# Mutating an antibody Fv against the MSP domain of human MOSPD2

A helical proline, with a glutamate beside it, stood out in a site otherwise rich in arginines and lysines. The site lay on the MSP domain of human motile sperm domain-containing protein 2 (MOSPD2), and the binder was an antibody Fv.

Target sequence: LLHISPAEELYFGSTESGEKKTLIVLTNVTKNIVAFKVRTTAPEKYRVKPSNSSCDPGASVDIVVSPHGGLTVSAQDRFLIMAAEMEQSSGTGPAELTQFWKEVPRNKVMEHRLRCHTV

Starting Fv: VH: QVQLQQSGPRLVRPSQTLSLTCAISGDSVDDTDLAWSWIRQSPSRGLEWLGRTFYLSQWQNDYAVSVKSRITVNPDTSRNQFTLQLNSVTPEDTALYYCARTNNDEDVDSGNAFAYWGQGTLVTVSS VL: QSALTQPASVSGSPGQSITISCTGTSSDDLRGGYVNWYQQHPDKAPKVLLYENDKRPSGVSSRFSGSKSGNTASLTISGLQAEDQADYHCSSVTKDGKSVFGGGTKLTVL

Structure prediction before any mutation:
């Protein structure tokens, strides 16, 4: 599975340009590659980078989340991290990840929910 | 090859419920990467987004303010389709209705634009 | 009335460049959102021309370009061709995440 920071709530801070953003750090605590993707209840409002990738055993991945310019973060917005262990022999390119998500059993997918803090 | 095939009546009486169906091939309606919308078009209002449904942990719905009190968009995973219900229609609901798909994953060609559309269904509301 | 303002019509001769504007209103301001552009030929569904203000999907000619400055987005068609005669729509997202469209622009190629 993944260790996820922050555990429950995202806090968006402003950059010097005034653009709000926050960071999610995923750490793979397993011996296998972990595929992950990040989804939101408001996909039109947020840019998530990366949103669909993998994390090597023992590694960490930084995910930057920001609202598109001018859009407002709402306390009603939610983020979902979906993750699953991959078979050791799998490649991790875009095509391989796409095929993996089509085939993975739902009961093998970990889901973790994050809320949005708005002051 | 994603295709969206619409069906439903072309004539609806005022005060009745307009119901349309969009059958999906090439995708799954519960694919967490995708969202499914209804959009209508009339000479007086142009293109008008009505609402969307998508699956994320549970089914999510988002509706345009102008129709929120009258609209329901329902997925049907067993038939791989989604439906529009618009209650209490008036002649002002006369329009060409489209279903459409967007992608919730930024790394696709066309981004979050409406890149896949059904063939359109012209619905007339009149007695 | 449309959430985004477009001219009702524009025209140009083959080989010329034309620009179609899309301006936000006080309730549907464009300054913070991405703008998408669609081309629609008669009796057909709209087709994506540009997304994220100025990006082209695969298969869309480089004659189509976009920009956004302040509350106004622009679609420019260079080297105008007869097949460009169509309706053009802009779209964006409100601050509450609702999709909105402009009123549409009919392009006539003279």
């Amino acid at each position: 599975l993944l260790h996820i920071s922050p555990a429950e709530e995202l806090y968006f801070g402003s950059t010097e340009s005034g653009e709000k953003k926050t960071l999610i750090v995923l750490t793979n605590v397993t011996k296998n590659i972990v595929a992950f993707k990040v989804r939101t209840t408001a996909p039109e409002k947020y840019r998530v980078k990366p949103s669909n990738s993998s994390c090597d055993p023992g590694a960490s991945v930084d995910i930057v989340v920001s609202p598109h310019g001018g859009l407002t973060v709402s306390a009603q917005d939610r983020f979902l991290i979906m993750a699953a262990e991959m078979e050791q022999s799998s490649g991790t390119g875009p095509a391989e990840l796409t095929q993996f998500w089509k085939e993975v059993p739902r009961n093998k997918v970990m889901e973790h929910r994050l809320r949005c803090h708005t002051v | 090859q994603v295709q969206l095939q619409q069906s439903g009546p072309r004539l609806v009486r005022p005060s009745q419920t307009l119901s349309l169906t969009c059958a999906i091939s090439g995708d799954s309606v519960d694919d967490t990467d995708l969202a499914w919308s209804w959009i209508r078009q009339s000479p007086s209002r142009g293109l008008e987004w009505l609402g969307r449904t998508f699956y994320l942990s549970q089914w999510q719905n988002d509706y345009a303010v102008s129709v929120k009190s009258r609209i329901t968009v329902n997925p049907d995973t067993s038939r791989n389709q989604f439906t529009l219900q618009l209650n209490s229609v008036t002649p002002e609901d006369t329009a060409l209705y489209y279903c459409a798909r967007t992608n919730n994953d930024e790394d696709v060609d066309s981004g979050n634009a409406f890149a896949y559309w059904g063939q359109g269904t012209l619905v007339t509301v009149s007695s | 009335q449309s959430a985004l303002t477009q001219p009702a019509s524009v025209s140009g001769s083959p080989g010329q460049s034309i620009t179609i504007s899309c301006t936000g209103t006080s309730s549907d301001d464009l300054r913070g959102g991405y703008v998408n552009w669609y081309q629609q030929h008669p009796d057909k569904a709209p087709k994506v021309l540009l997304y994220e203000n100025d990006k082209r999907p695969s298969g869309v000619s480089s004659r189509f370009s976009g920009s956004k400055s302040g509350n106004t987005a622009s679609l420019t068609i260079s080297g105008l061709q007869a097949e460009d005669q169509a309706d053009y729509h802009c779209s964006s997202v409100t601050k509450d995440g609702k999709s909105v469209f402009g009123g549409g622009t009919k392009l006539t190629v003279l």

All structures were predicted, and every effect on binding was a computed judgment of the modelled interface rather than a measurement. HC and LC mark the binder's heavy and light chains, each numbered sequentially.

At the start, HC F54 and HC N104 touched the proline, target P43, while HC R52 and LC V93 met target E44. HC D33 and HC D105 formed salt bridges with target R39.

## Mutant 1: HC N to Q at position 104

N to Q in CDR-H3 drew a computed call of no difference. The longer amide kept target P43 and reached target R39, but HC D105 lost a hydrogen bond to target S51. Gains and losses may have cancelled, and the starting Fv remained the current lead.

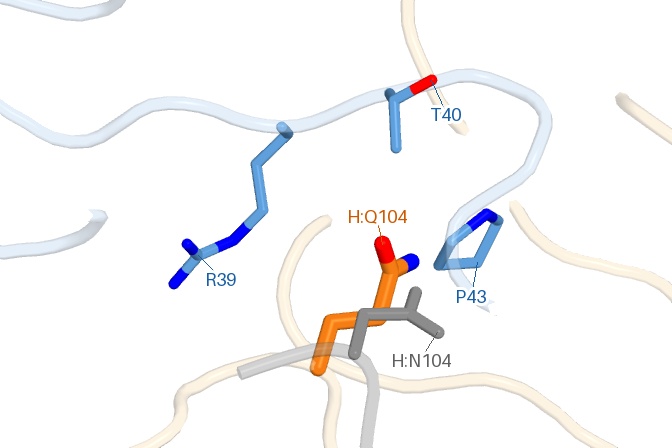
HC N to Q at position 104, with the old side chain gray, the new one orange, and target R39, T40 and P43 blue. Here and below, any dashes link polar atoms that lie close in one sampled model; some don't hold up in repeat predictions, and the text doesn't count them.

## Mutant 2: LC Y to A at position 34

The Y to A substitution in CDR-L1 was predicted to be neutral for affinity and was not kept. Tyrosine had rested against target R47 and H68, whereas alanine found no lasting partner, suggesting that the ring was dispensable.

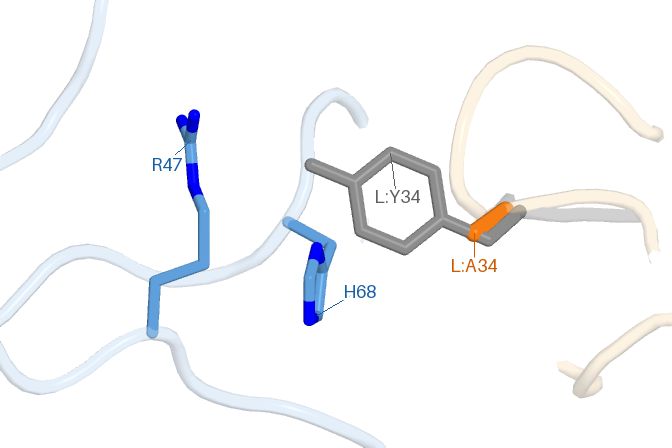
LC Y to A at position 34, with target R47 and H68.

## Mutant 3: HC Q to R at position 60

Relative to the current lead, Q to R in CDR-H2 left the modelled association about the same and was set aside. Arginine settled against target T41, which glutamine had only grazed, but HC F54 lost its contact there, perhaps making an even trade.

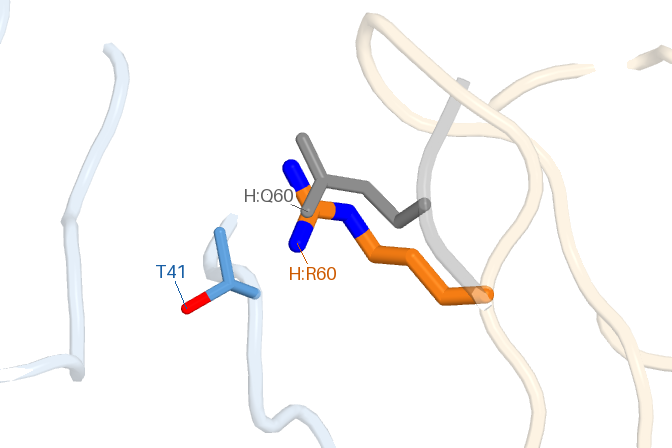
HC Q to R at position 60, with target T41.

## Mutant 4: LC G to Y at position 32

In predicted binding, G to Y in CDR-L1 made the Fv inferior to the current lead. Glycine had skimmed target H68 and G69. Tyrosine reached target L71, while HC R52 lost its salt bridge to target E44. The added bulk may have shifted the fit, and glycine stayed.

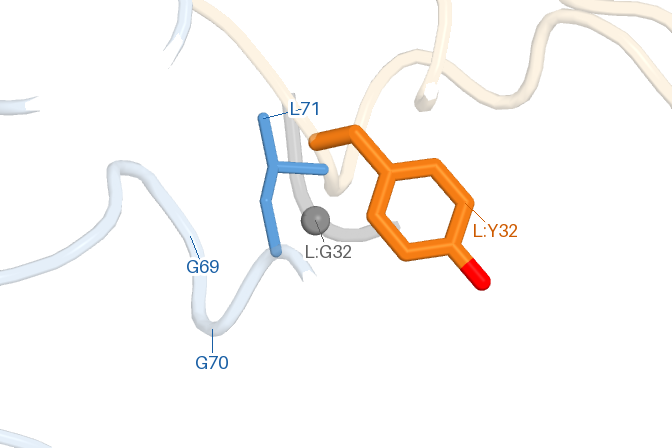
LC G to Y at position 32, with target G69, G70 and L71.

## Mutant 5: HC Y to E at position 55

With Y to E in CDR-H2, computed binding was essentially unaffected. Tyrosine had no stable contact, and glutamate paired with target R106. However, the bridge from HC R52 to target E44 disappeared, possibly offsetting the gain. The mutation was dropped.

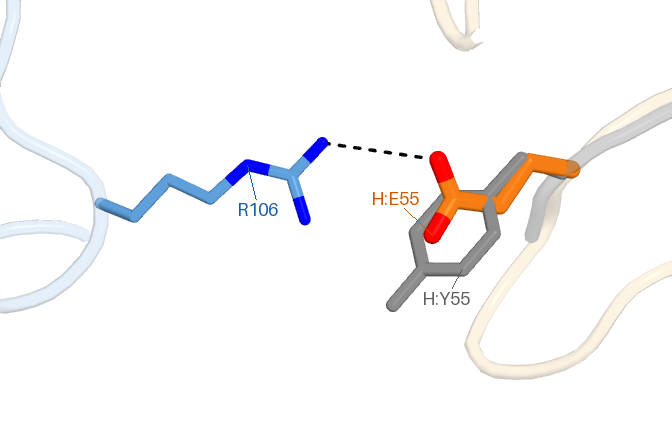
HC Y to E at position 55, with target R106.

## Mutant 6: LC V to F at position 93

For V to F in CDR-L3, the computed call was better. Both side chains lay against target E44, but the broad ring probably covered it more fully. Nearby, HC R52 gained contact with target P43. This mutant became the current lead.

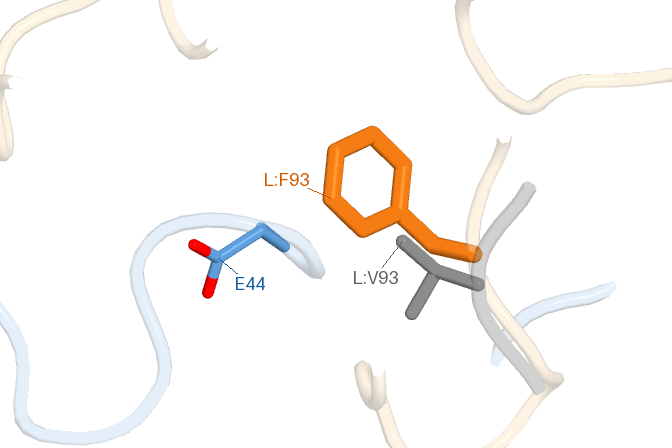
LC V to F at position 93, with target E44.

## Mutant 7: HC L to Y at position 56

The L to Y substitution in CDR-H2 sharply reduced predicted affinity and was discarded. Leucine had nestled among target R39, T40, T41 and L80. With tyrosine, the complex could not be modelled reliably, so its contacts were unknown. The rigid ring may have been too large for that space.

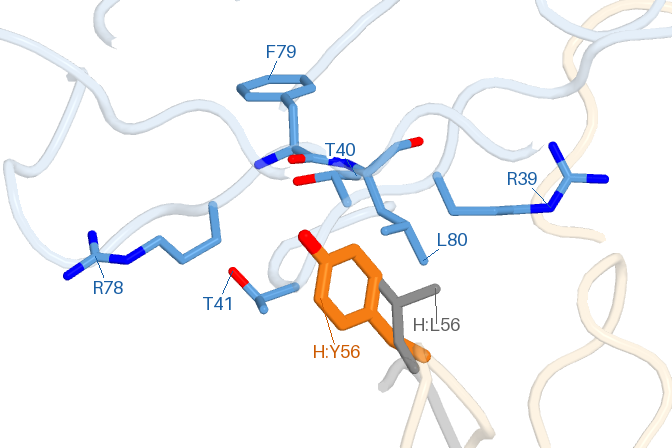
HC L to Y at position 56, with target R39, T40, T41, R78, F79 and L80.

## Mutant 8: LC F to Y at position 93

Relative to the current lead, F to Y in CDR-L3 strengthened the modelled association and was carried forward. The ring still leaned on target E44, and no new contact explained the gain. A hydroxyl may simply have suited the charged surroundings.

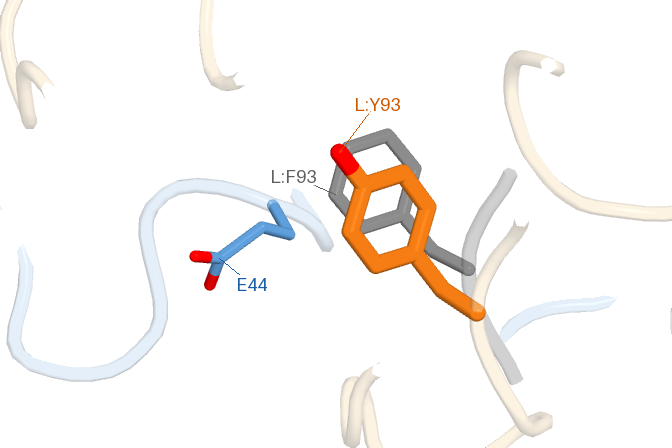
LC F to Y at position 93, with target E44.

## Mutant 9: HC N to Q at position 104

In expected binding, N to Q in CDR-H3, now alongside LC Y93, fell below the current lead and was rejected. Either amide touched target P43, but this time glutamine added no contact with target R39. HC D105 lost its bridge to that arginine, and HC E106 lost its hydrogen bond to the target V48 backbone. The extra length, tolerated earlier, apparently unsettled the loop in this background.

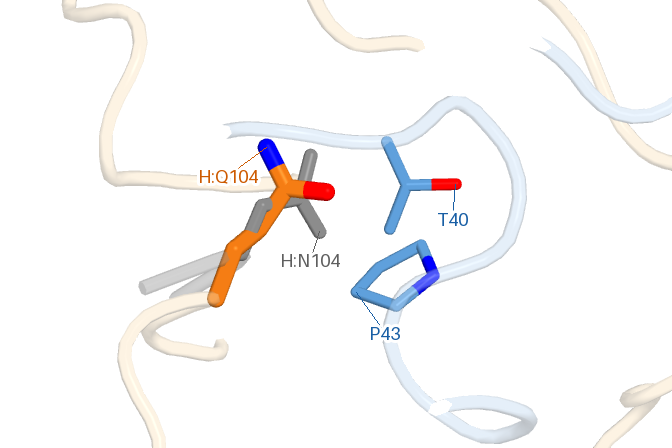
HC N to Q at position 104, with target T40 and P43.

## Mutant 10: HC E to D at position 106

With E to D in CDR-H3, predicted binding hardly moved, and glutamate stayed. The shorter acid kept the hydrogen bond to the target V48 backbone but let go of target R47. LC Y34 and LC E52 made new contacts with that arginine, perhaps compensating.

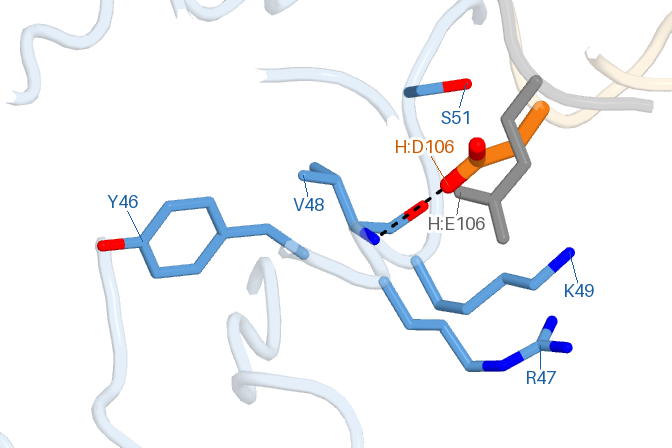
HC E to D at position 106, with target Y46, R47, V48, K49 and S51.

## Mutant 11: LC G to Q at position 97

G to Q in CDR-L3 received a computed call of no difference and was not adopted. Glycine had only brushed target E44 and K45, whereas glutamine lay against the lysine. Contact with such a flexible side chain may have been worth little.

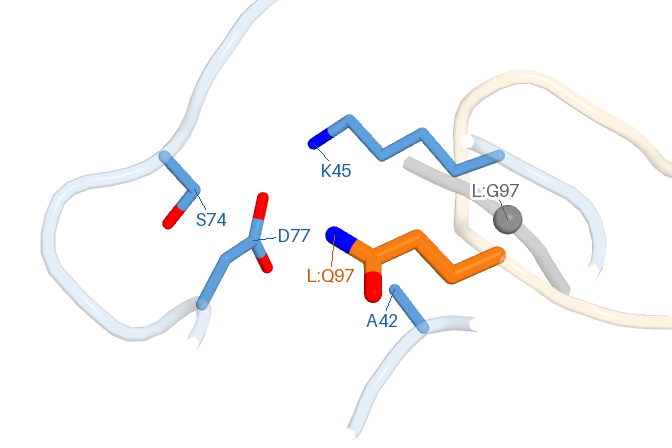
LC G to Q at position 97, with target A42, K45, S74 and D77.

## Mutant 12: LC Y to Q at position 34

The Y to Q substitution in CDR-L1 was neutral for predicted affinity and was left behind. Glutamine stayed against target H68 and hydrogen-bonded to it, replacing tyrosine's bond to target R47 in a seemingly even exchange.

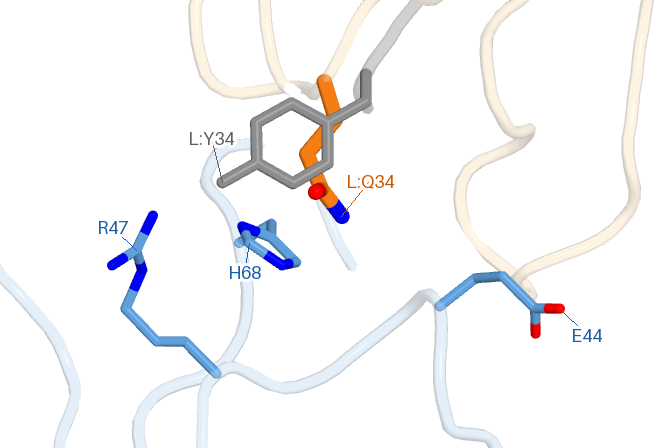
LC Y to Q at position 34, with target E44, R47 and H68.

## Mutant 13: LC D to Q at position 96

Relative to the current lead, D to Q in CDR-L3 did not appreciably alter the modelled association. Both residues made only glancing contact with target K45, so the charge probably contributed little. Aspartate was retained.

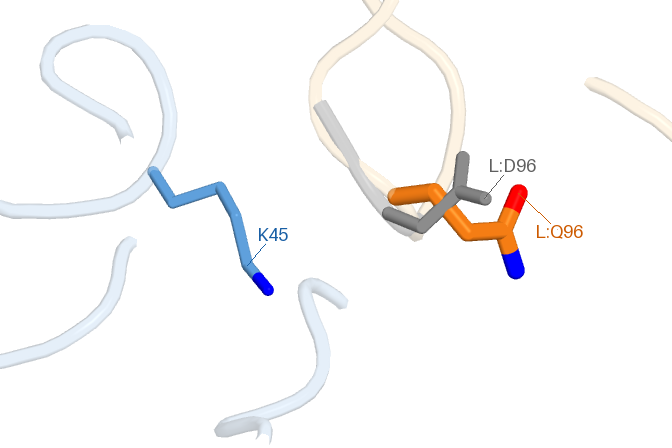
LC D to Q at position 96, with target K45.

## Mutant 14: HC A to L at position 35

In predicted binding, A to L in CDR-H1 made the Fv superior to the current lead, which it replaced. Alanine had made no consistent contact. Leucine reached target P43, plausibly filling a gap beside its nonpolar ring. HC N104 also gained contact with target R39 and a hydrogen bond to the target T40 backbone.

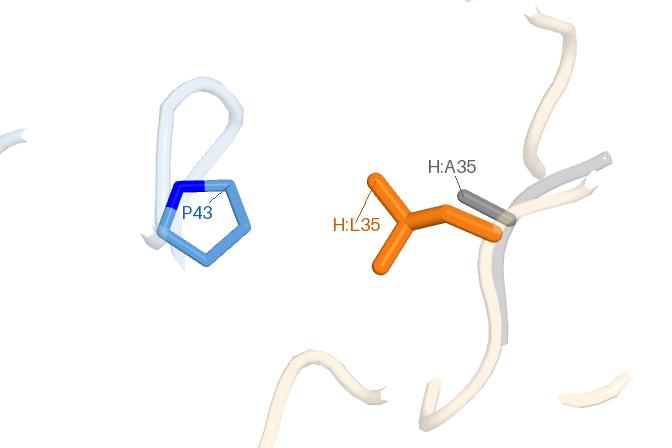
HC A to L at position 35, with target P43.

## Mutant 15: HC S to V at position 57

With S to V in CDR-H2, computed binding suffered, and serine stayed. Its hydroxyl had hydrogen-bonded to target R113. Valine pressed against target L80 and R113 instead, but nonpolar contact apparently could not replace a small polar group beside that charge.

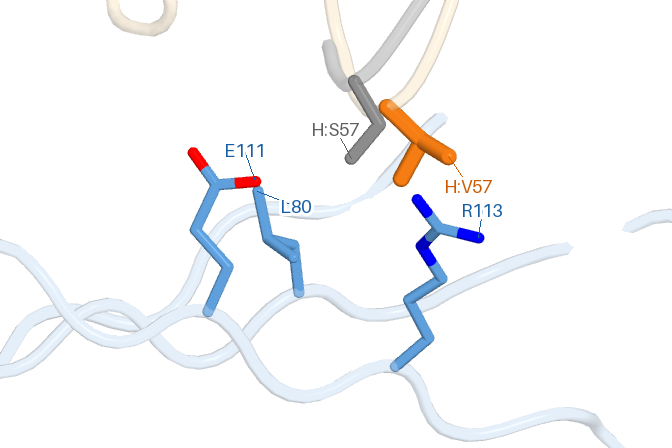
HC S to V at position 57, with target L80, E111 and R113.

## Mutant 16: LC Y to D at position 34

For Y to D in CDR-L1, the computed call was no difference, and tyrosine remained. Aspartate turned a hydrogen bond with target R47 into a salt bridge but gave up target H68. HC D105 and HC D107 also lost their bonds to target S51, which may have cancelled any benefit.

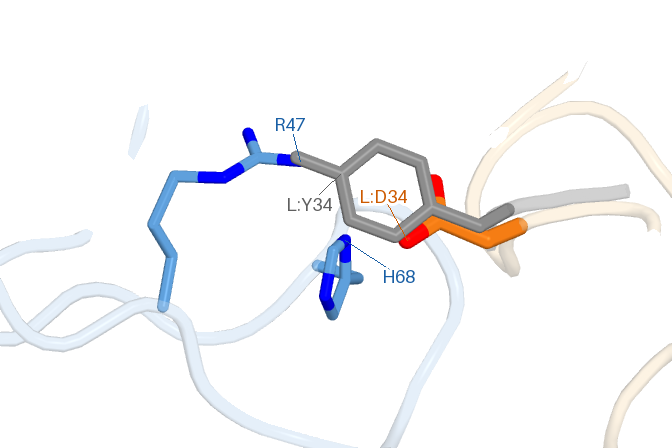
LC Y to D at position 34, with target R47 and H68.

## Mutant 17: HC E to H at position 106

The E to H substitution in CDR-H3 enhanced predicted affinity and joined the current lead. Histidine gave up the salt bridge to target R47, yet still lay along that arginine and hydrogen-bonded to the target V48 backbone. The contacts did not explain the gain, though a flat ring may have fitted the arginine better or cost less to strip of water.

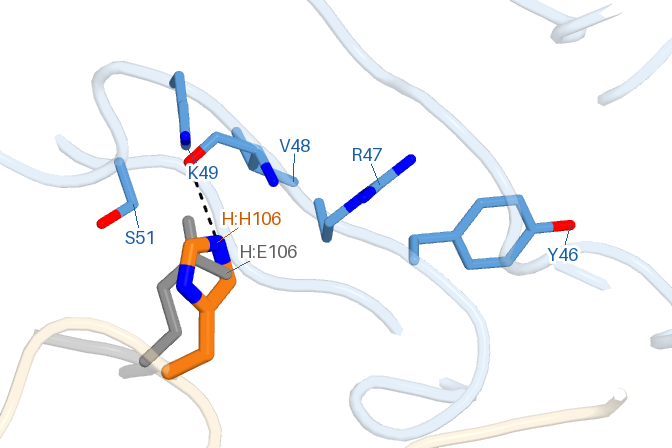
HC E to H at position 106, with target Y46, R47, V48, K49 and S51.

## Mutant 18: HC H to D at position 106

Relative to the current lead, H to D in CDR-H3 weakened the modelled association, so histidine stayed. Aspartate held the target V48 backbone but lost target R47. Glutamate had touched that arginine without outperforming aspartate, which suggested that the ring mattered beyond reach alone.

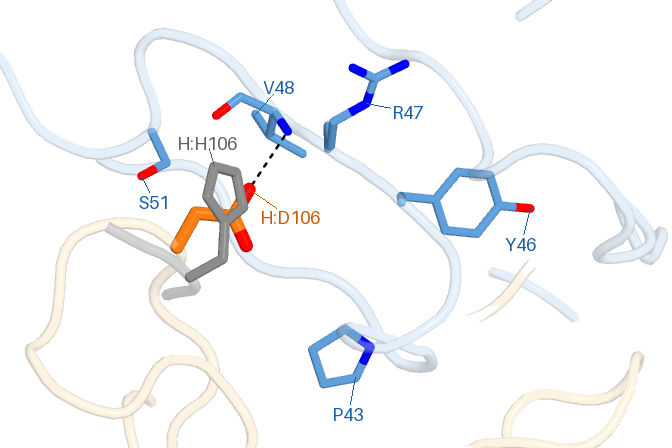
HC H to D at position 106, with target P43, Y46, R47, V48 and S51.

## The final Fv and what the target favored

The best design carried HC A to L at position 35, HC E to H at position 106, and LC V to Y at position 93, reached by way of F. Its interface was modelled with confidence, and its predicted binding was far better than at the start.

Final Fv: VH: QVQLQQSGPRLVRPSQTLSLTCAISGDSVDDTDLLWSWIRQSPSRGLEWLGRTFYLSQWQNDYAVSVKSRITVNPDTSRNQFTLQLNSVTPEDTALYYCARTNNDHDVDSGNAFAYWGQGTLVTVSS VL: QSALTQPASVSGSPGQSITISCTGTSSDDLRGGYVNWYQQHPDKAPKVLLYENDKRPSGVSSRFSGSKSGNTASLTISGLQAEDQADYHCSSYTKDGKSVFGGGTKLTVL

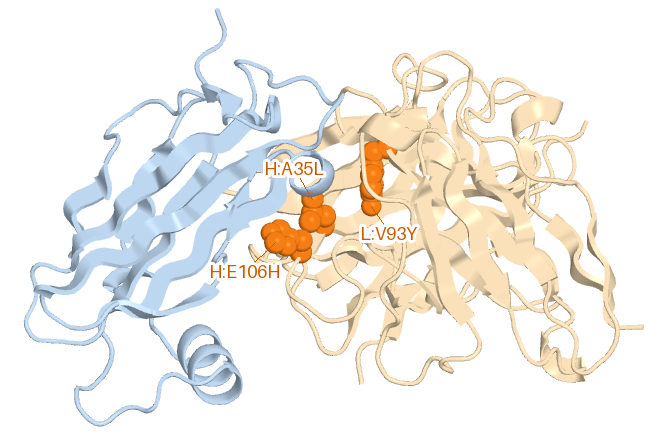
The whole final complex, with the target pale blue, the binder pale orange, and side chains that differ from the start as orange spheres.

The predictions favored a close fit around target P43 and E44, with a nonpolar leucine at HC 35 and an aromatic ring, preferably tyrosine, at LC 93. At HC 106 they preferred histidine to either acid against target R47. They also favored keeping leucine at HC 56 against target R39 to T41 and L80, a small polar serine at HC 57, and the shorter amide, asparagine, at HC 104. Salt bridges framed this core, although their residues were never mutated: HC D33 to target K37 and R39, HC D30 to target R106, and HC R52 to target E44.

Despite the basic surface, new acids at HC 55 and LC 34 brought no predicted gain, nor did added contact at HC 60 or LC 97. The predictions argued against valine at HC 57, glutamine at HC 104 once LC Y93 was present, tyrosine at LC 32 and, above all, tyrosine at HC 56.